Nanobody variants against a bacterial transposase

The target is a bacterial transposase, or possibly one domain of it: MDFEIISDITNIEIIAIGTGIRNRERLQKQYGKGKWRKLKGIAQVQLPNGIVRLAEVHWYEAHGIGKKEFKLKLPFLD

The starting nanobody, numbered sequentially along its chain, is: QWQLVESGGGLVQAGGSLRLSCTASGFTISSVVMGWYRQTAGNEREWVAFIYVGGRTHYADSVEGRFTISRDNAKNTVYLQMNSLKPEDTAVYYCAAFEVNFARRTVETYWGQGTPVTVSS

Predicted structure:
């Protein structure tokens, strides 16, 4: 599902770190070496039909590299 | 009560510029995501631009580079500066605000009445 995050992300929680990340080696190869974490949070998202919904999103993050590979998690929260 | 009032629409020739204003009451514009949408007859509203709580902006591909969303927190007003206007920009422009309640898991959208923009060739 195409979506765009249109708010700041709130209720941020780490859900995996380091070797607990299944894709750590790929992330390091693709984006760079770092302390990778998998996180979740809540944000407003825009859908292709112009609807704004509240959703949980997941992503990977490393200091100095930033946030990568946002994923929308269903069901919507609103 | 949350209210939004748009102004600044009108008739302009292609290549011209307009600045739209949206003055809010009942809430502080810097506390929510604000945006502009536009609508032509018989079509759904089309997203144009957002300004986020922290001030970061985001634009539809069709207007990026030509339109600029901004805000003046002291006047509680959001602007849309529209440059290099084209006939296809002709629409009624609506300001939007999104009230989110994280505890209740709700999003409510508030709209202004709209301000018409006509771009003639």
């Amino acid at each position: 599902m195409d979506f765009e995050i249109i708010s700041d992300i709130t209720n941020i929680e780490i859900i995996a770190i380091g070797t607990g990340i299944r894709n750590r080696e790929r992330l390091q190869k693709q984006y760079g070496k770092g302390k990778w974490r998998k996180l979740k949070g809540i944000a407003q998202v825009q859908l292709p039909n112009g609807i704004v919904r509240l959703a949980e999103v997941h992503w990977y993050e490393a200091h100095g590299i930033g946030k990568k590979e946002f994923k929308l998690k269903l069901p919507f929260l609103d | 009560q949350w209210q939004l009032v748009e102004s600044g629409g009108g008739l302009v020739q292609a290549g011209g510029s307009l600045r739209l204003s949206c003055t809010a009451s009942g809430f502080t514009i810097s506390s929510v995501v604000m945006g502009w949408y536009r609508q032509t007859a018989g079509n759904e509203r089309e997203w144009v631009a957002f300004i986020y709580v922290g001030g970061r902006t985001h634009y539809a591909d069709s207007v990026e580079g030509r339109f600029t969303i901004s805000r003046d927190n002291a006047k509680n007003t959001v602007y849309l500066q529209m440059n290099s206007l084209k006939p296809e920009d002709t629409a009624v422009y609506y300001c939007a605000a999104f009230e989110v309640n994280f505890a209740r898991r709700t999003v409510e959208t508030y709209w202004g009445q709209g301000t018409p923009v006509t771009v003639s060739s």

All structures and binding outcomes here are a model's predictions, and none comes from a laboratory measurement.

The first design makes two replacements in the binder's CDR3 loop, F98P/T106H, and underperforms the starting nanobody in silico. Proline removes an aromatic ring and restricts the backbone, while histidine adds bulk. Neither sequence is placed reliably on the target, so contacts cannot explain the result. The start remains the current lead.

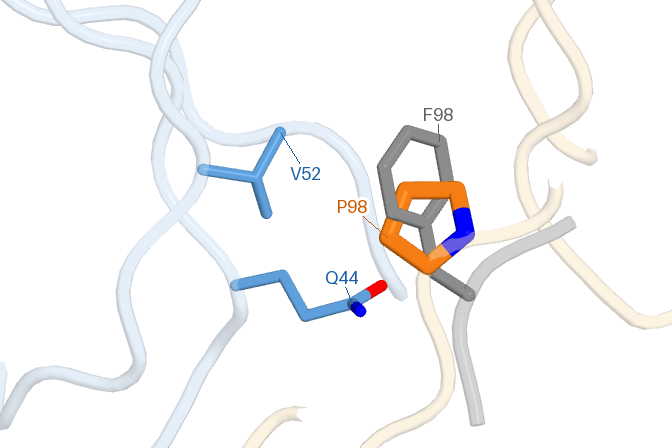
F98P is shown with target Q44 and V52, with the old side chain gray, the new one orange and target residues blue. Each close-up shows one of several predicted models, with close polar atoms joined by dashes; the text follows the consensus of the predictions, so the two can differ.

R56Y, in CDR2, also underperforms the current lead in silico. It exchanges a flexible, positively charged side chain for a neutral aromatic one, but the binding position remains too uncertain to say which property matters.

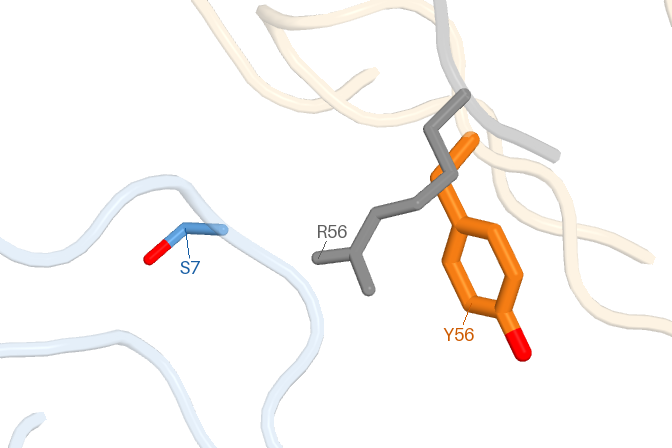
R56Y is shown with target S7.

With V100D/V107S in CDR3, the design underperforms in silico. Two small hydrophobic side chains become polar, which generally makes them costlier to bury. There is no dependable model of the complex, and the two effects cannot be separated.

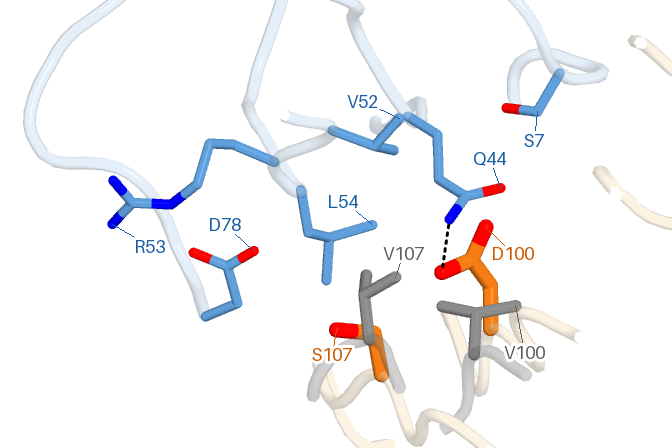
V100D and V107S appear with target S7, Q44, V52, R53, L54 and D78.

Y52R/V100Y changes CDR2 and CDR3 together and underperforms in silico. One loop trades a ring for a positive charge, and the other gains a bulky ring. The binder's placement is still unresolved, leaving the cause open.

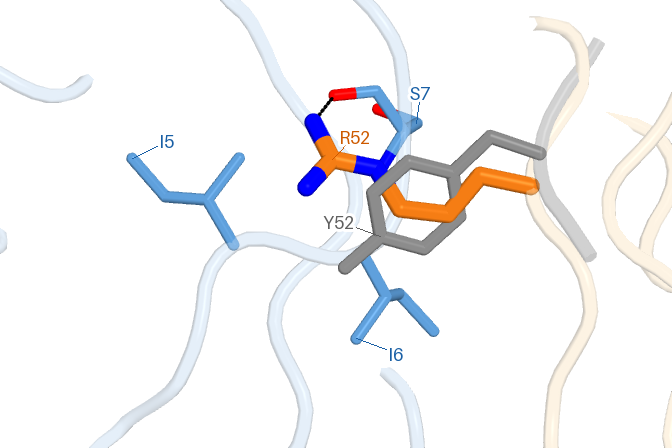
Y52R is drawn with target I5, I6 and S7.

The single CDR3 replacement F98E underperforms the current lead in silico. Glutamate puts a negative charge where a hydrophobic ring was. This may mean that position 98 needs nonpolar surface, though no trustworthy contacts are available to check.

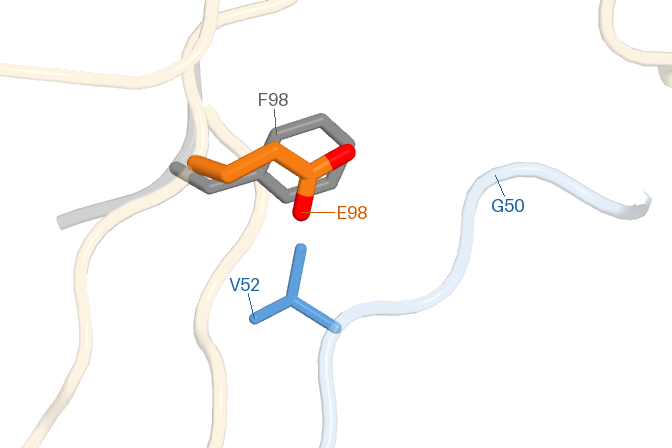
F98E appears with target G50 and V52, with the old binder laid onto the new pose.

F102E makes the same exchange farther along CDR3, and it too underperforms in silico. Losing a large nonpolar side chain is again a plausible cause, inferred from chemistry alone because neither design docks convincingly.

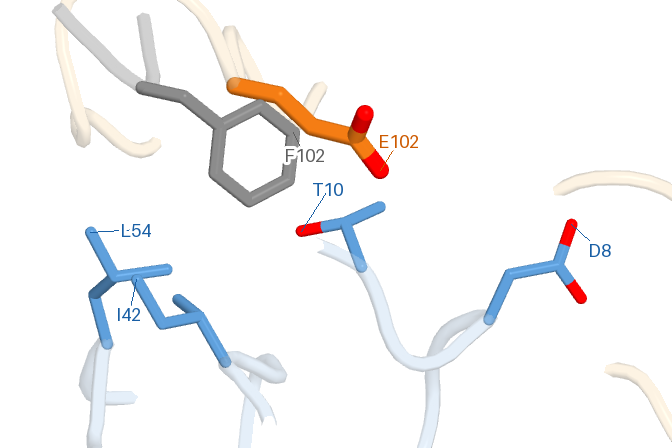
F102E is shown with target D8, T10, I42 and L54.

In CDR2, F50D gives a design that underperforms in silico. Aspartate is short and strongly hydrated, so it is a poor substitute wherever phenylalanine is buried. Without a settled binding position, that explanation stays tentative.

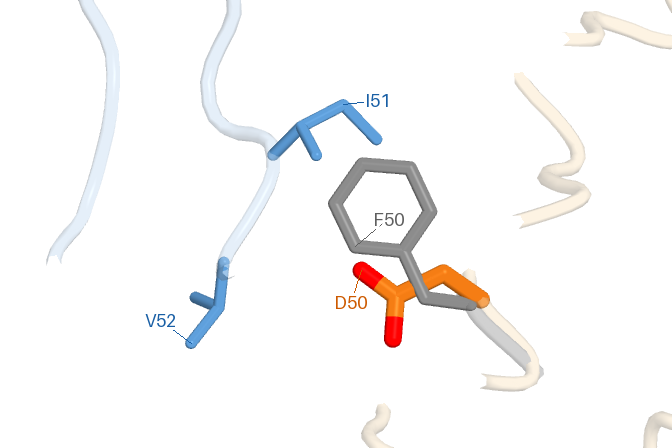
F50D appears with target I51 and V52, with the old binder laid onto the new pose.

V107K, in CDR3, underperforms the current lead in silico. Lysine offers more reach than valine but ends in a positive charge, and the complex remains poorly defined. None of the replacements so far is carried forward.

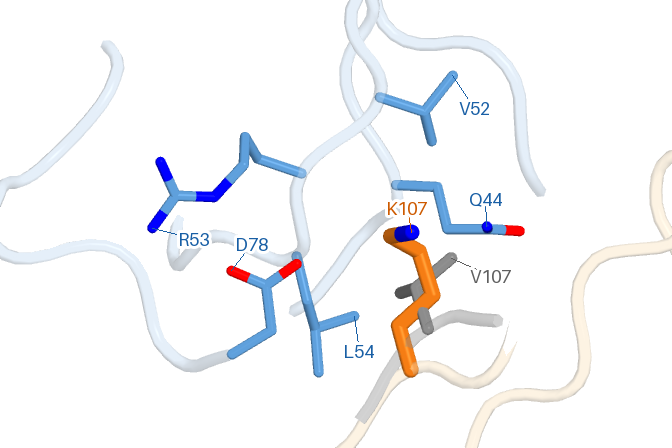
V107K is drawn with target Q44, V52, R53, L54 and D78.

V107L, at the same position, outperforms the current lead in silico by a wide margin. The binder now has a well-defined placement, with L107 resting against target V52, R53 and D78. Leucine is one carbon larger than valine and lacks lysine's charge, so it may reach this patch without bringing a positive group near target R53. This design becomes the current lead.

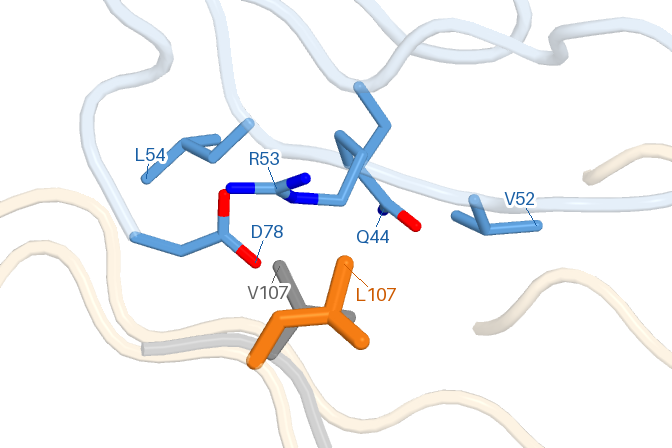
V107L is drawn with target Q44, V52, R53, L54 and D78.

Adding V100Y in CDR3 makes the design underperform heavily in silico. In the current lead, V100 sits against target Q44 and L54, whereas with tyrosine the binder no longer has a reliable placement. The ring is probably too large for a space that suits valine.

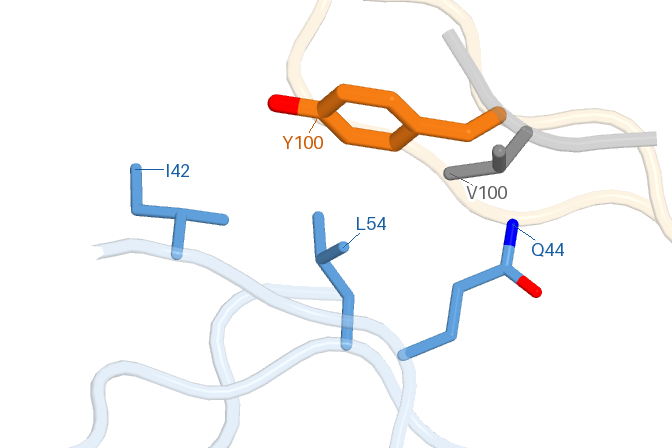
V100Y is shown with target I42, Q44 and L54.

H58R/L107T, spanning CDR2 and CDR3, outperforms the current lead in silico. Binder H58 donates or accepts a hydrogen bond with target Q46, while the longer, charged R58 instead forms a salt bridge with target E4. T107 gives up leucine's contacts with target V52 and R53 but stays against D78 and adds a hydrogen bond to it. Binder V100 also loses touch with target L54. Both new side chains suit their acidic partners, although neither can be credited alone. Both are carried forward.

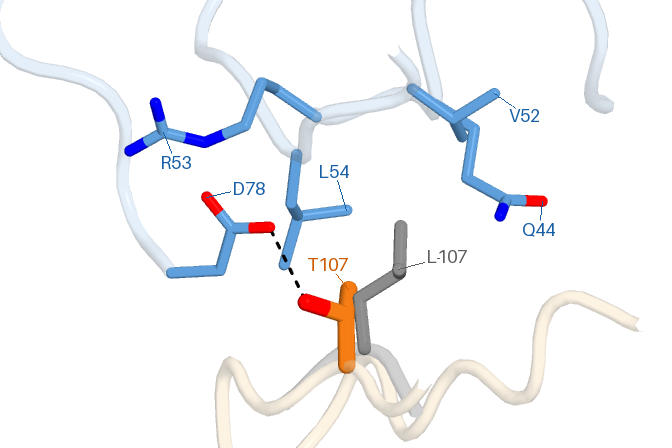
L107T appears with target Q44, V52, R53, L54 and D78.

F98L, in CDR3, underperforms this new lead in silico. Leucine touches target V52 just as phenylalanine does, but binder V33 loses its contact with target I6, and binder F102 loses target T10. The ring may therefore help hold neighbouring side chains in position, a job that hydrophobicity alone does not seem to do.

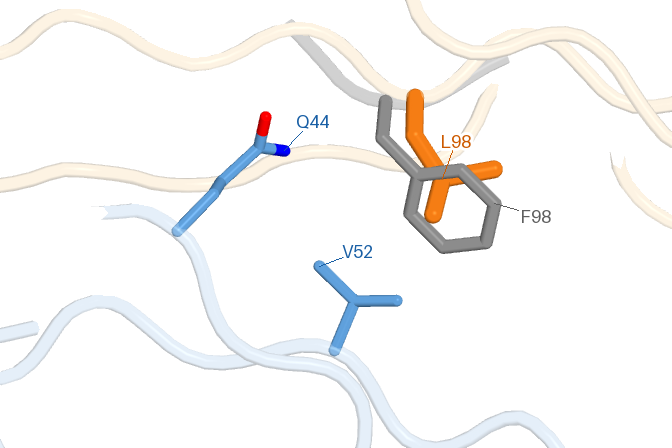
F98L is shown with target Q44 and V52.

The CDR3 pair F98R/T107R greatly underperforms in silico. It removes the ring lying against target V52 and the hydroxyl bonded to target D78, and the model can no longer place the binder with confidence. Arginine might look like a natural partner for aspartate, but two long, charged side chains may be hard to accommodate here. Either or both could be responsible.

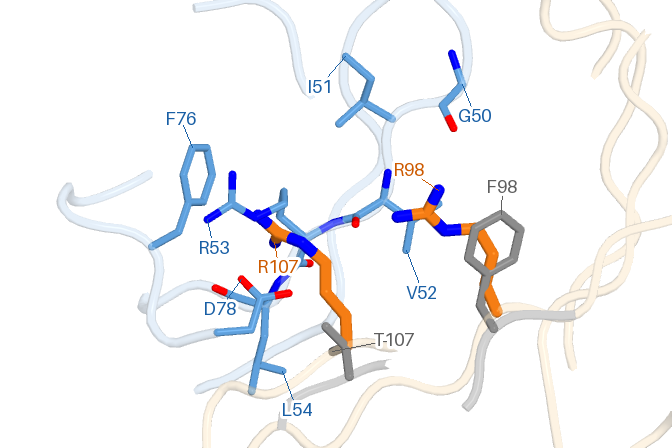
F98R and T107R appear with target residues including V52, R53 and D78, with the variant laid onto the earlier design's pose.

With F50M in CDR2, the design outperforms the current lead in silico. Phenylalanine contacts target Q46, G50 and V52, while methionine keeps only Q46. The gains lie elsewhere: binder Y37 now presses against target G50, binder R58 against target E4, and binder V100 once more against target L54. A slimmer, flexible nonpolar side chain may let the surrounding surfaces settle closer together. F50M joins the current lead.

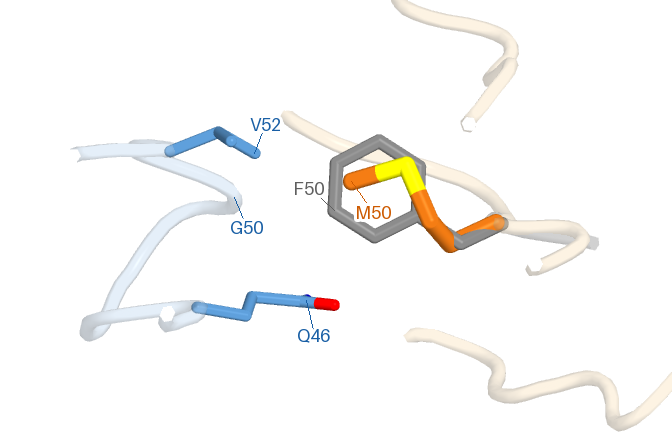
F50M is drawn with target Q46, G50 and V52.

Y52S/R105Y, in CDR2 and CDR3, underperforms in silico by a large margin. Serine keeps the contact with target I6 but loses tyrosine's hydrogen bond to target Q46, which bonds to binder R58 instead. Y105 retains arginine's contacts with target I42 and L54 and adds L77, while binder framework residue W47 stops packing against target N49. The added contacts apparently do not compensate, but this design alone cannot divide the cost between the replacements.

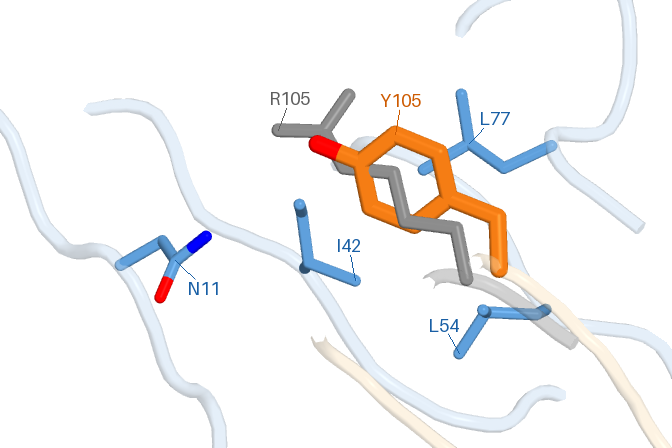
R105Y is shown with target N11, I42, L54 and L77.

Y52S on its own underperforms the current lead in silico, though less severely than the pair. Again the contact with target I6 survives and the hydrogen bond to target Q46 passes to binder R58. Binder F98 gains a backbone hydrogen bond to target Q44, but binder Y37 loses its packing against target G50. Tyrosine seems useful because it can touch I6 and reach Q46 at once. The comparison also suggests that R105Y carries a penalty of its own, at least alongside serine.

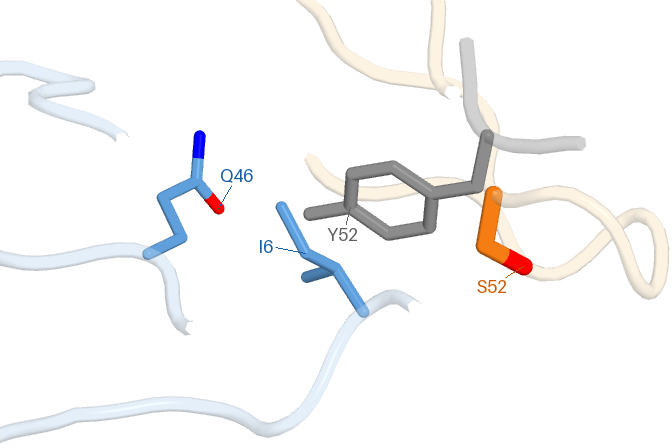
Y52S appears with target I6 and Q46.

M50T, in CDR2, underperforms sharply in silico. Threonine stays against target Q46 and adds a hydrogen bond to it, and binder F98 gains a backbone bond to target Q44. However, binder Y52 loses its bond to target Q46, and binder R56 loses its bond to the backbone of target I5. A short polar residue here may disturb the wider CDR2 network, which would also fit the earlier result with aspartate.

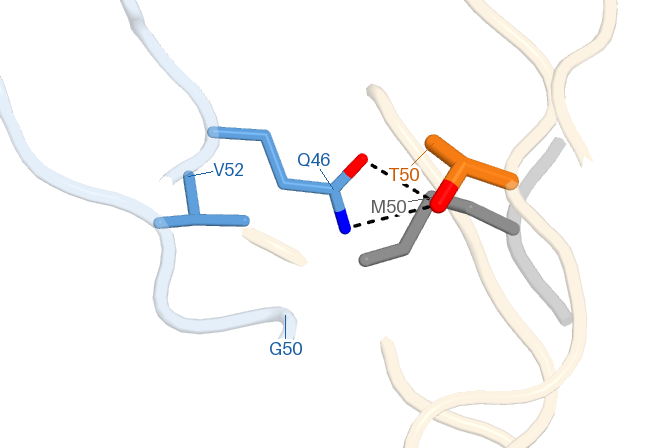
M50T is drawn with target Q46, G50 and V52.

The design carrying V100M in CDR3 strongly underperforms in silico. Methionine keeps valine's contacts with target Q44 and L54 and extends to S7, but binder T107 no longer packs against target D78. As with tyrosine at this position, the extra bulk may push the loop out of its preferred fit.

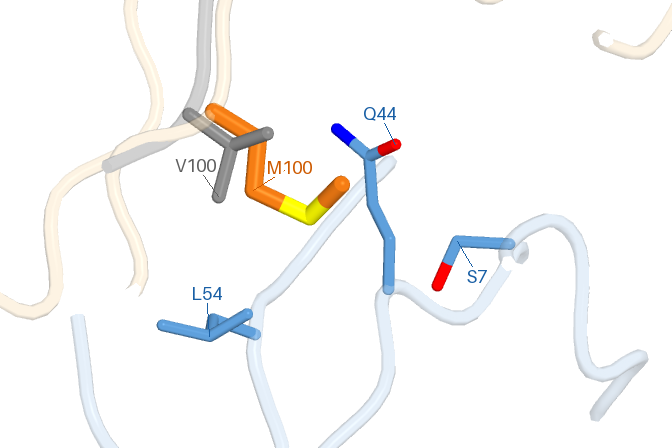
V100M is shown with target S7, Q44 and L54.

V33L, in CDR1, underperforms the current lead in silico by a wide margin. Leucine still touches target I6 and also reaches V52. Meanwhile, binder M50 loses its contact with target Q46, and binder R56 loses its hydrogen bond to the backbone of target I5. One extra carbon may be enough to crowd the adjacent CDR2 loop.

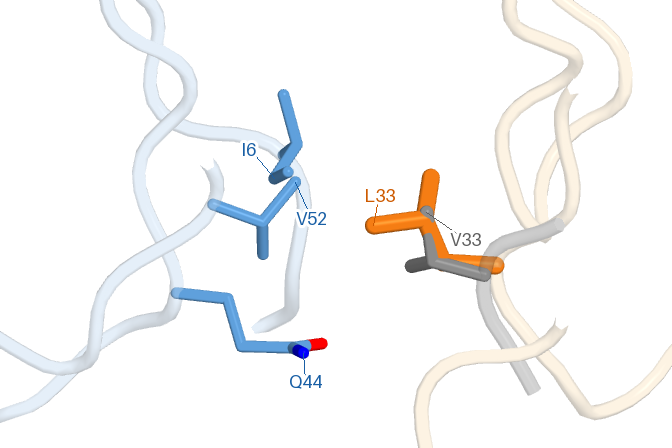
V33L appears with target I6, Q44 and V52.

The best design overall carries F50M/H58R/V107T. It far outperforms the starting nanobody in silico and has a confidently predicted interface.

Its sequence is: QWQLVESGGGLVQAGGSLRLSCTASGFTISSVVMGWYRQTAGNEREWVAMIYVGGRTRYADSVEGRFTISRDNAKNTVYLQMNSLKPEDTAVYYCAAFEVNFARRTTETYWGQGTPVTVSS

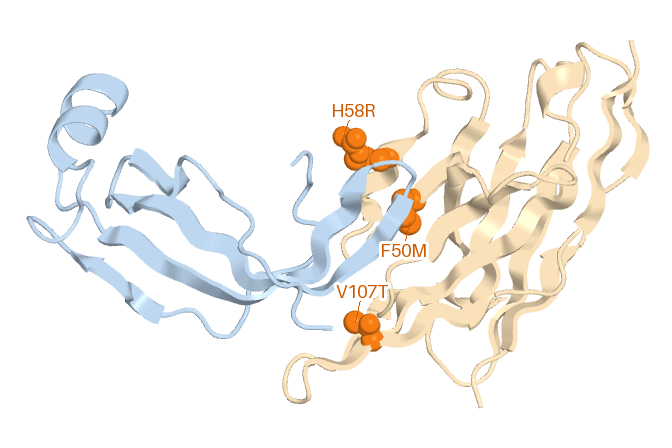
The whole final complex shows the target in pale blue and the binder in pale orange, with side chains that differ from the start as orange spheres.

The predictions favor a binder that covers the target's nonpolar surface with closely fitted side chains. In CDR3, that means phenylalanine at 98 against target V52, compact valine at 100 against target Q44 and L54, and phenylalanine at 102 against target T10, I42, A43 and L54. Binder R105 lies along target I42 and L54, and in CDR1 a small valine at 33 meets target I6.

Around this patch, the models favor polar partners with suitable reach. Binder R56 and R58 pair with target E4, with R56 also bonding to the backbone of target I5. Binder Y52 hydrogen bonds to target Q46, while flexible M50 rests against that same glutamine. At binder position 107, leucine is favored over valine, and threonine, tested only together with R58, supplies a hydrogen bond to target D78. The framework contributes too, with Y37 bonding to the backbone of target G50 and the backbones of R45 and W47 bonding to target N49.

The predictions disfavor extra bulk at binder positions 33 and 100, loss of the aromatic rings at 52, 98 and 102, short polar residues at 50, lysine at 107, and tyrosine at 56 and probably 105. They favor replacements that preserve the fit of the whole interface, since a side chain that gains a contact of its own often costs its neighbours theirs.